# Mutating a nanobody against a Desulfovibrionaceae response regulator domain

The starting design is a 117-residue nanobody (VHH), bound mainly through CDR2 and CDR3. Its target is a response regulatory domain-containing protein from Desulfovibrionaceae, possibly just one domain of it. The structures and binding changes here are all computed, not measured in a lab.

Target sequence: MRFLIIDDDETVHMYLTKLLSSYARCETVFSGAEAIEAFRKAVEDKDPFDTVFMDILMPEMDGHVATKGLRDLEVELGTNGPDEFKLVMITSLNDTKNVSQAFFKGYASCYIVKPFSKVRVLNELRENDIL

Starting nanobody: DVQLVESGGGVVQPGGSLRLSCVASGYTFSLYNMGWYRQAPGKEREKVAHINIGGRTTYADSAKGRFTISRDESKNTVYLQMNSLRPEDTAAYYCRARKPYSDPAYWGQGTLVTVSS

Computed backbone of the complex, before any changes:
Amino acid sequence: MRFLIIDDDETVHMYLTKLLSSYARCETVFSGAEAIEAFRKAVEDKDPFDTVFMDILMPEMDGHVATKGLRDLEVELGTNGPDEFKLVMITSLNDTKNVSQAFFKGYASCYIVKPFSKVRVLNELRENDIL
Amino acid sequence: DVQLVESGGGVVQPGGSLRLSCVASGYTFSLYNMGWYRQAPGKEREKVAHINIGGRTTYADSAKGRFTISRDESKNTVYLQMNSLRPEDTAAYYCRARKPYSDPAYWGQGTLVTVSS
Repeated sequence: MRFLIIDDDETVHMYLTKLLSSYARCETVFSGAEAIEAFRKAVEDKDPFDTVFMDILMPEMDGHVATKGLRDLEVELGTNGPDEFKLVMITSLNDTKNVSQAFFKGYASCYIVKPFSKVRVLNELRENDIL
Repeated sequence: DVQLVESGGGVVQPGGSLRLSCVASGYTFSLYNMGWYRQAPGKEREKVAHINIGGRTTYADSAKGRFTISRDESKNTVYLQMNSLRPEDTAAYYCRARKPYSDPAYWGQGTLVTVSS
């Protein structure tokens, strides 16, 4: 399993990588643009990401826009459908509009609100068949 | 507050089918992830099926290929279609509602399913 962690905060990268490295090979990027490049390269290398962890609040390109970019890329690369990546939103935003957008437009598997505990993250991932 | 009422349980022969229903009331059904759990006597409660607010479903290995979870927003109802029932499926079945990012879950009172000849 390979996980892509997208957040402009290196502290989040370090925390999630430490938490998740026993389950998957983790790669971290700081922006939506870097995520799109990393995702394309992974598919081309025949070593795709299974799950994407996405923050919404990022400079220049928010996580909803980045998610749309990745979903469009899946269609372009023919990896949509049964093999599509699972999306985990990890964000400080907890309002109905952002939650609904993640699930209906982004096809999220789950949504985790910051701050979060190890137990909360792992339970959400297991409930949604990510772990 | 959310209230959940299950129905559709009963006694059925092996190989039979049942459709469980869970009617939610009180608040905005569309904001809740829904699931079916079961508990056999002397066993821990286990997930059977889950459906999120976007419609994405997951199943326990024991349920895959036999059970189907679905939701009807117009009726505030979640269903569990159970086909090819086995004696091992005998349990109390519980409906569960939880917001995507909230820990407090709401549970129904359960409906009993008995699979026996």

Numbering is sequential along each chain, with no antibody scheme. The binder's Asn52, Ile53 and Pro100 gather around the target's Phe103, while binder Tyr101 lies against target Val99 and Val113. Salt bridges join binder Arg96 to target Glu127, Arg98 to Glu124 and Glu127, Asp103 to Arg120, and framework Lys47 to Asp129.

## Step 1: G54Y, Y59F and R98I

In CDR2, Gly54 grazes the target's Phe103 and Phe104, and Tyr59 grazes its Asp129. CDR3's Arg98 pairs with target Glu124 and Glu127. In simulations, the variant is predicted to bind far less favorably than the running best, here the starting design.

No reliable pose emerges. Losing two salt bridges is a plausible cause, but the three mutations cannot be separated.

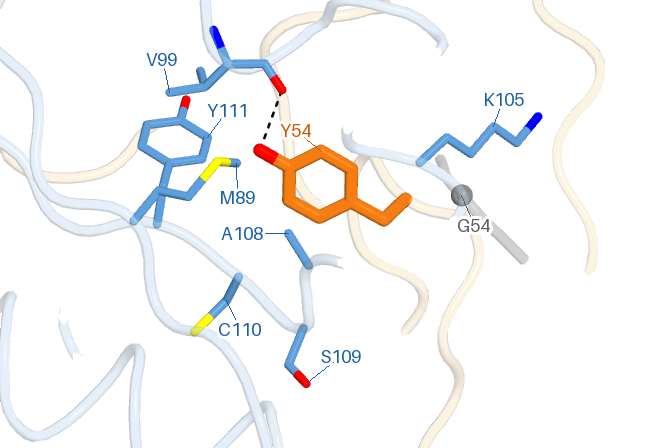
G54Y near target Val99, Ala108 and Ser109, with the old side chain gray, the new one orange and target residues blue. Only one of the repeated predictions is pictured each time, with dashes for its possible hydrogen bonds; a bond that most other predictions lack is treated as absent in the text.

## Step 2: I53P

Ile53 in CDR2 rests on the target's Phe103. The variant is predicted to be affinity-enhancing, and I53P is carried forward.

Proline keeps that contact. Binder Leu31 gains packing against target Thr96 and Ser100, and binder Thr58 hydrogen-bonds to the backbone of target Glu127, although binder His50 loses its hydrogen bond to that residue. Proline's restricted backbone may hold CDR2 in a suitable shape.

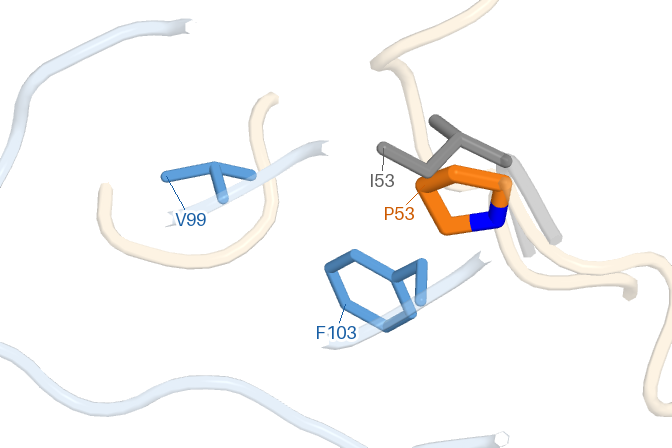
I53P beside target Val99 and Phe103.

## Step 3: S30G, L31V and Y101E

In CDR1, Ser30 brushes target Phe104, and Leu31 sits against target Thr96 and Ser100. CDR3's Tyr101 contacts target Asn94, Val99 and Val113 and hydrogen-bonds to the Asn94 backbone. This binder is predicted to outbind the running best, so all three mutations stay.

Gly30 and Val31 touch the target only lightly, while Glu101 lies against target Val99 and Tyr111. Smaller side chains may let the loops settle better, but no single mutation can take the credit.

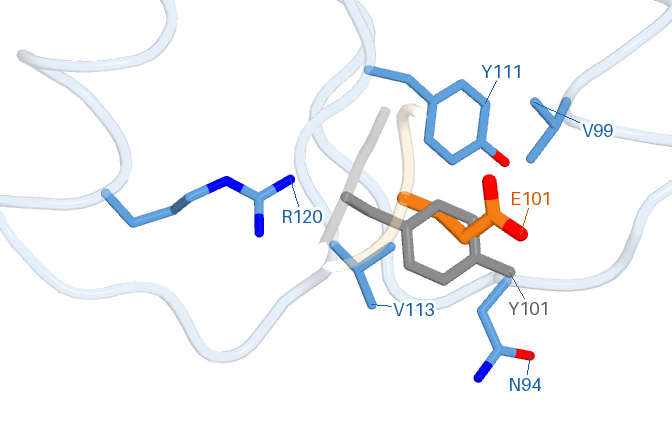
Y101E among target Asn94, Val99, Tyr111, Val113 and Arg120.

## Step 4: N52K

Asn52 in CDR2 packs against target Phe103 and hydrogen-bonds to the backbone of target Ala108 and Ser109. The modelled variant binds much less favorably than the running best.

Lysine still touches Phe103 and Ser109 and reaches target Asn128, but both backbone bonds disappear. Binder Tyr37 and Thr58 also lose hydrogen bonds to target Glu127. A short amide apparently fits this stretch of backbone in a way that a long amine cannot.

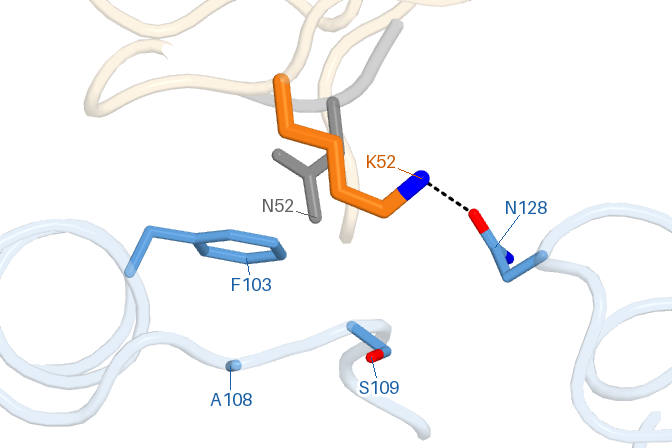
N52K with target Phe103, Ala108, Ser109 and Asn128.

## Step 5: P53T, E101G and D103S

Binder Pro53 touches target Phe103, Glu101 touches target Val99 and Tyr111, and Asp103 forms a salt bridge with target Arg120. The prediction marks this variant as strongly affinity-lowering.

Thr53 contacts Phe103 and Phe104, Gly101 bonds to the target only through its backbone, and Ser103 has no lasting contact. The lost salt bridge, lost packing and looser loops could each contribute.

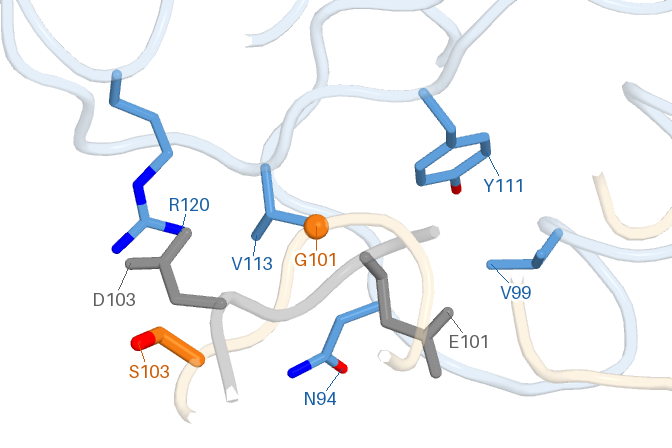
E101G and D103S near target Val99, Tyr111 and Arg120.

## Step 6: R96Y

Arg96 in CDR3 pairs with target Glu127. The binder with R96Y is expected to underperform the running best.

Tyrosine hydrogen-bonds to Glu127, while binder Tyr37 loses its own bond there. A neutral donor seems an incomplete substitute for a positive charge beside this carboxylate.

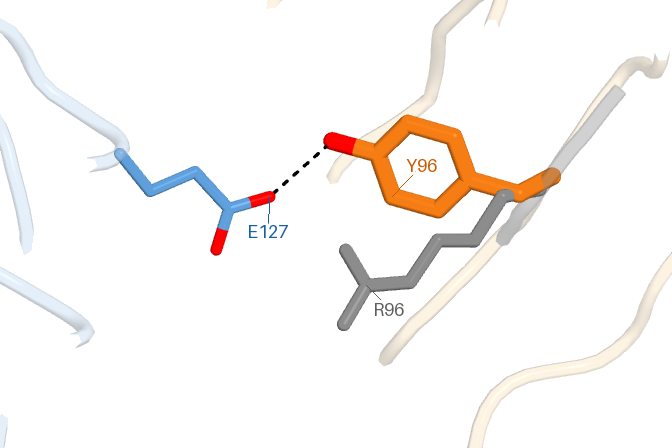
R96Y next to target Glu127.

## Step 7: Y59P

Tyr59 in CDR2 only skims target Asp129. In simulations of the complex, the variant is predicted to bind less favorably than the running best.

Pro59 makes no steady contact, and losses appear elsewhere, including binder Tyr37's bond to target Glu127 and binder Pro100's packing on target Val99. Proline lacks a backbone NH and may distort the strand here, shifting the wider binding face.

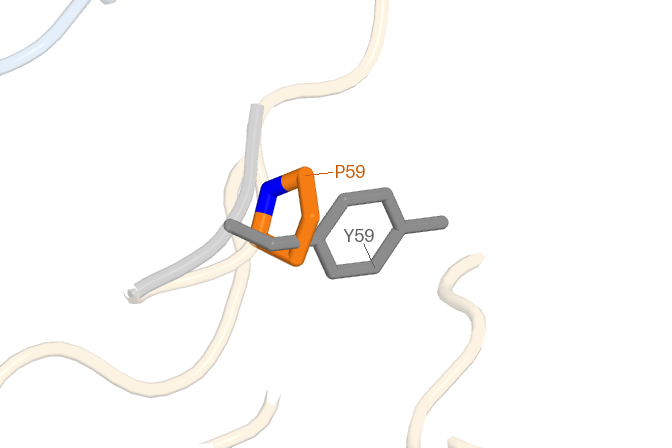
Y59P, with no target residue near enough to draw.

## Step 8: F29H

Phe29 in CDR1 has no persistent contact with the target. The variant is computed to be affinity-enhancing, and F29H is kept.

His29 stays out of contact too, but nearby Val31 now packs against target Phe104. A shift in CDR1 could be responsible, though the contacts do not establish why this helps.

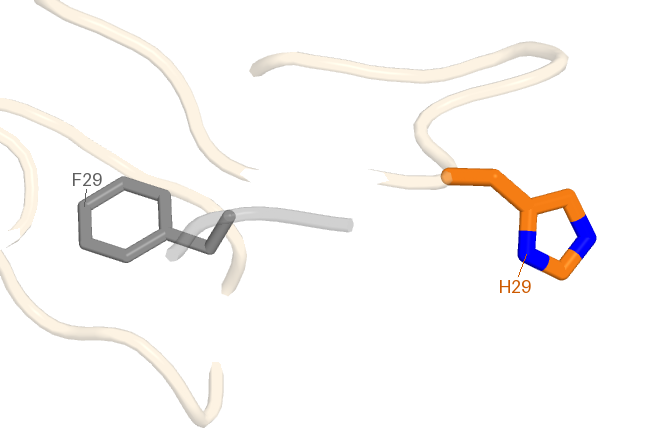
F29H, with the earlier binder overlaid on the new pose and no target residue near enough to draw.

## Step 9: R98H

Arg98 in CDR3 bridges target Glu124 and Glu127, despite lying near the positive target Arg120. The binder with R98H is predicted to underperform the running best.

Histidine only grazes Arg120 and Glu124, and binder Arg96 loses its salt bridge to Glu127 as well. Shorter and mostly neutral, histidine probably lacks the reach and charge for this acidic patch.

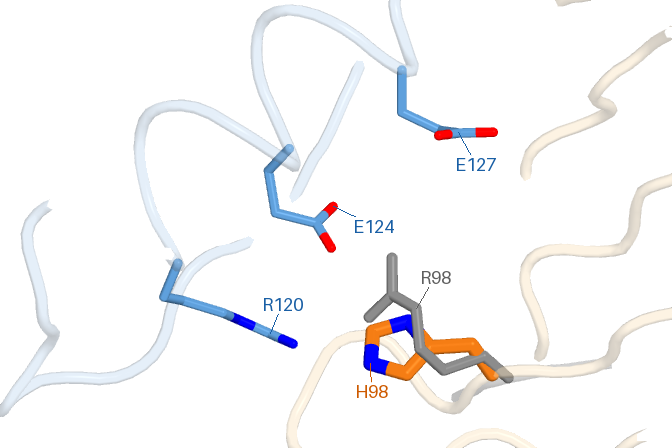
R98H facing target Arg120, Glu124 and Glu127.

## Step 10: P100Y

Pro100 in CDR3 sits against target Val99 and Phe103, and its backbone hydrogen-bonds to target Arg120. In the modelled complex, the variant binds far less favorably than the running best.

Tyrosine gives up these contacts for target Asn94, Tyr111 and Val113, and binder Glu101 comes away from Val99. The large ring likely cannot fit where proline sits and rearranges the loop.

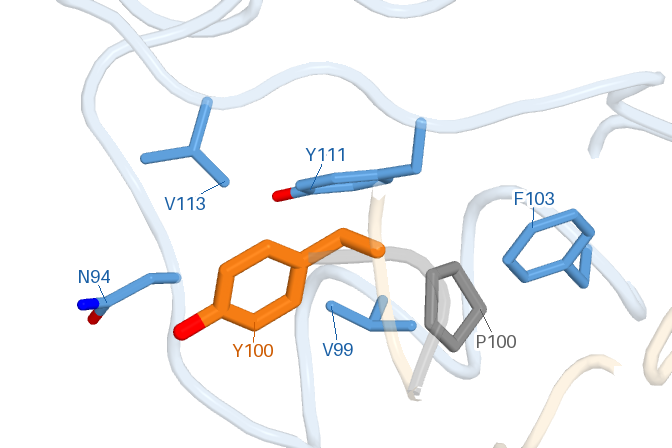
P100Y among target Asn94, Val99, Phe103, Tyr111 and Val113.

## Step 11: V31I, P53E and S102T

Binder Val31 touches target Phe104, Pro53 touches target Phe103, and CDR3's Ser102 brushes target Arg120. The variant is predicted to lower affinity sharply.

Ile31 lies against target Thr96 and Ser100, Glu53 stays on Phe103, and Thr102 makes a backbone bond to Arg120. Binder Arg56 loses target Ser109, and binder Pro100 loses Phe103. Replacing a rigid proline with a charge beside an aromatic ring is a reasonable suspect, but that change is not isolated.

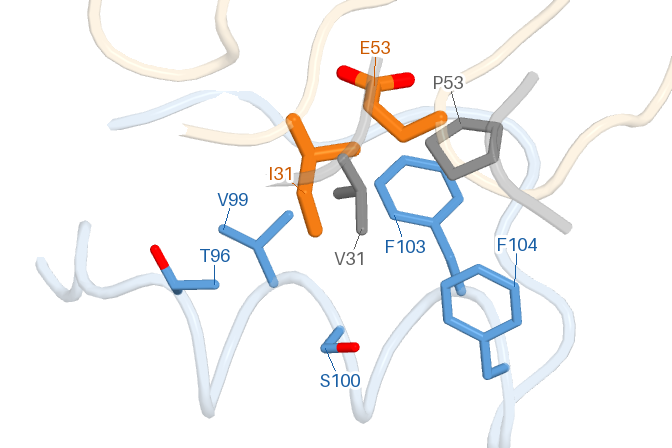
V31I and P53E near target Thr96, Ser100, Phe103 and Phe104.

## Step 12: P100V

Binder Pro100 contacts target Val99 and Phe103, with a backbone bond to target Arg120. The binder with P100V is computed to fall short of the running best.

Valine keeps both packing partners and adds target Tyr111. However, the Arg120 bond passes to binder Glu101, which loses Val99, and binder Val31 leaves target Phe104. Taken with P100Y, this suggests that both compact size and proline's backbone shape matter.

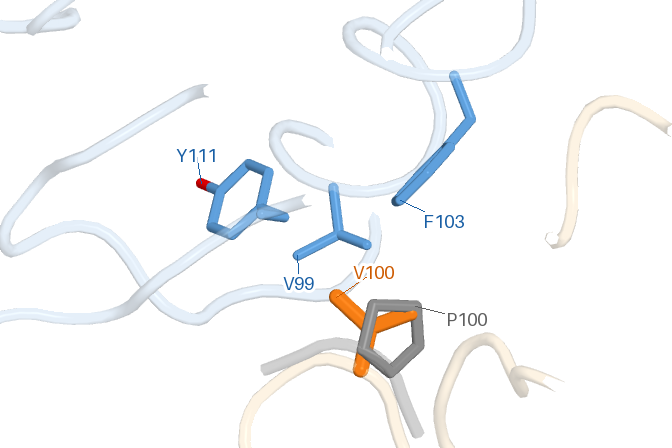
P100V against target Val99, Phe103 and Tyr111.

## Step 13: E101L

Glu101 in CDR3 lies against target Val99 and Tyr111. Simulations predict that the variant binds much less favorably than the running best.

Leucine keeps both contacts and adds target Asn94 and Val113, so the contacts offer little explanation. Glutamate's charge may suit the neighborhood of target Arg120, although no salt bridge between them appears.

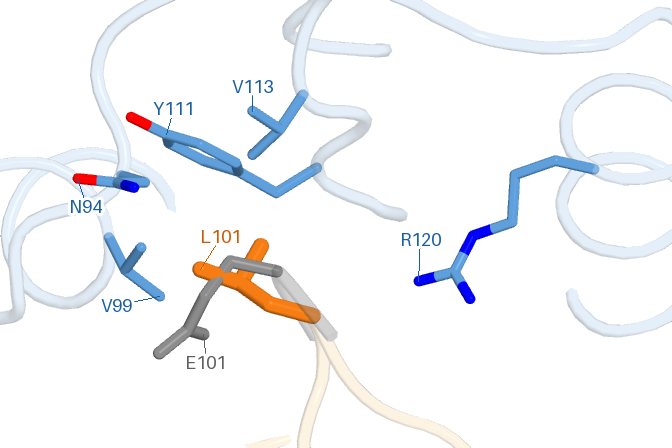
E101L among target Asn94, Val99, Tyr111, Val113 and Arg120.

## Step 14: G54D, R98A and S102D

Binder Gly54 lightly touches target Phe103 and Phe104, Arg98 pairs with target Glu124 and Glu127, and Ser102 skims target Arg120. The prediction classes this variant as strongly affinity-lowering.

The complex has no dependable pose. Removing a positive charge and adding two negative ones may suit the acidic patch poorly. As in step 1, Gly54 and Arg98 change together, so their effects remain entangled.

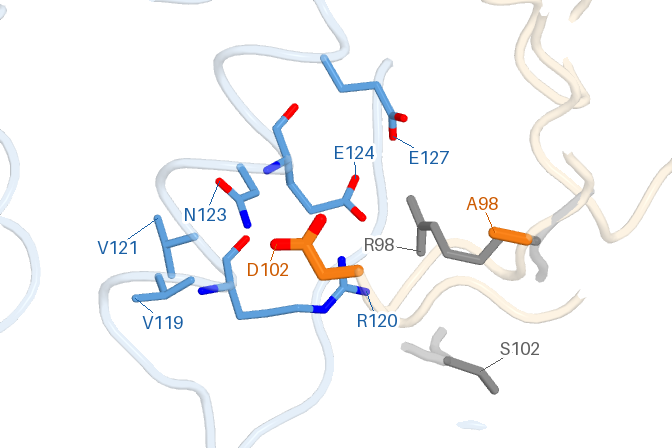
R98A and S102D overlaid on the earlier design's pose, near target Arg120, Glu124 and Glu127.

## Step 15: S102V

Ser102 in CDR3 makes only glancing contact with target Arg120. The binder with S102V is predicted to roughly match the running best, which stays unchanged.

Val102 bonds to Arg120 through its backbone, while binder Arg56 loses a hydrogen bond to target Ser109. The serine hydroxyl seems to contribute little.

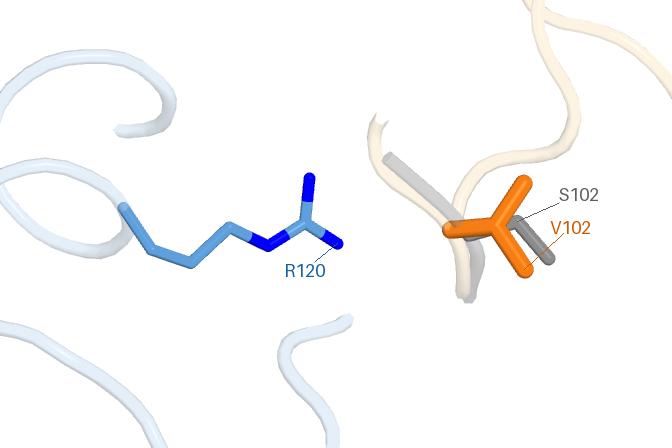
S102V beside target Arg120.

## Step 16: R56T, T58D and E101D

In CDR2, Arg56 contacts target Lys86 and hydrogen-bonds to target Ser109, while Thr58 bonds to the target's Glu127 backbone and touches its Asn128 and Asp129. CDR3's Glu101 rests on target Val99 and Tyr111. In simulations, the variant is predicted to bind far less favorably than the running best.

No trustworthy pose results. Asp58 would put a negative charge near Glu127 and Asp129, but shortening the side chains at 56 and 101 could matter as much.

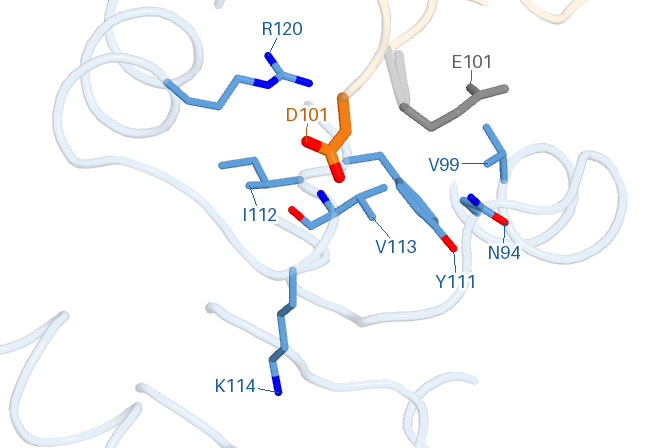
E101D overlaid on the earlier design's pose, near target Val99, Tyr111, Val113 and Arg120.

## Step 17: T58K

Thr58 in CDR2 hydrogen-bonds to the backbone of target Glu127 and sits against target Asn128 and Asp129. The variant is computed to be strongly affinity-lowering.

Lys58 forms a salt bridge with Asp129, but binder Lys47 loses its own and pairs with Glu127 instead. The Glu127 hydrogen bonds from position 58 and binder Tyr37 both vanish. The added charge seems to displace an existing network.

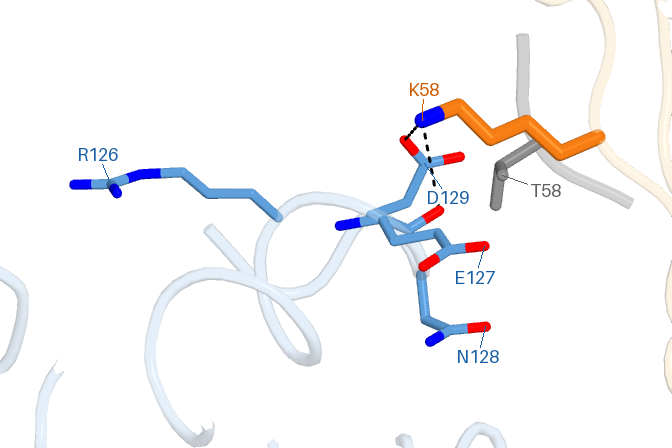
T58K with target Glu127, Asn128 and Asp129.

## The resulting design

The overall best is the step 8 design, carrying F29H, S30G, L31V, I53P and Y101E. It has a confidently modelled interface and is predicted to bind far better than the start.

Final nanobody: DVQLVESGGGVVQPGGSLRLSCVASGYTHGVYNMGWYRQAPGKEREKVAHINPGGRTTYADSAKGRFTISRDESKNTVYLQMNSLRPEDTAAYYCRARKPESDPAYWGQGTLVTVSS

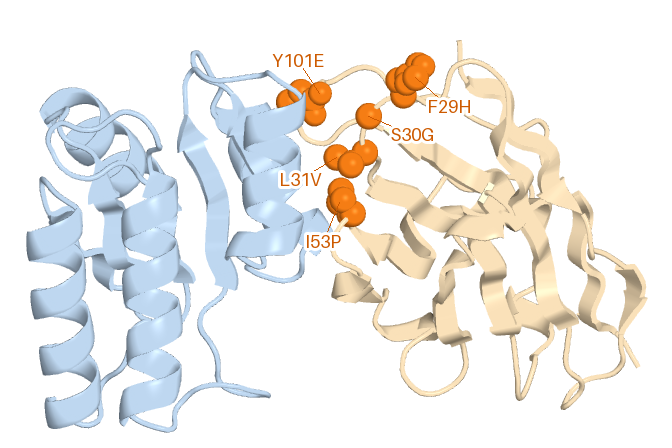
The whole final complex, with the target pale blue, the binder pale orange and side chains that differ from the start as orange spheres.

## What this target wants from a binder

At the target's acidic patch of Glu124, Glu127 and Asp129, the predictions favor arginines at binder positions 96 and 98 and a small, polar Thr58. Framework Tyr37 and Lys47 complete this network, though neither was varied.

Around target Val99 and Phe103, they favor compact, rigid prolines at binder positions 53 and 100, with Asn52 bonding to the backbone of target Ala108 and Ser109. Glutamate is preferred to leucine at 101. Binder Asp103 pairs with target Arg120, and binder Arg56 with target Ser109, but neither was changed alone. His29 is favored without touching the target, and position 102 tolerates valine.

The predictions argue against lysine at 52 or 58, proline at 59, a bulky ring at 100, and giving up either CDR3 arginine. Extra packing or a new salt bridge is no guarantee of better predicted binding, so check what each mutation costs its neighbors.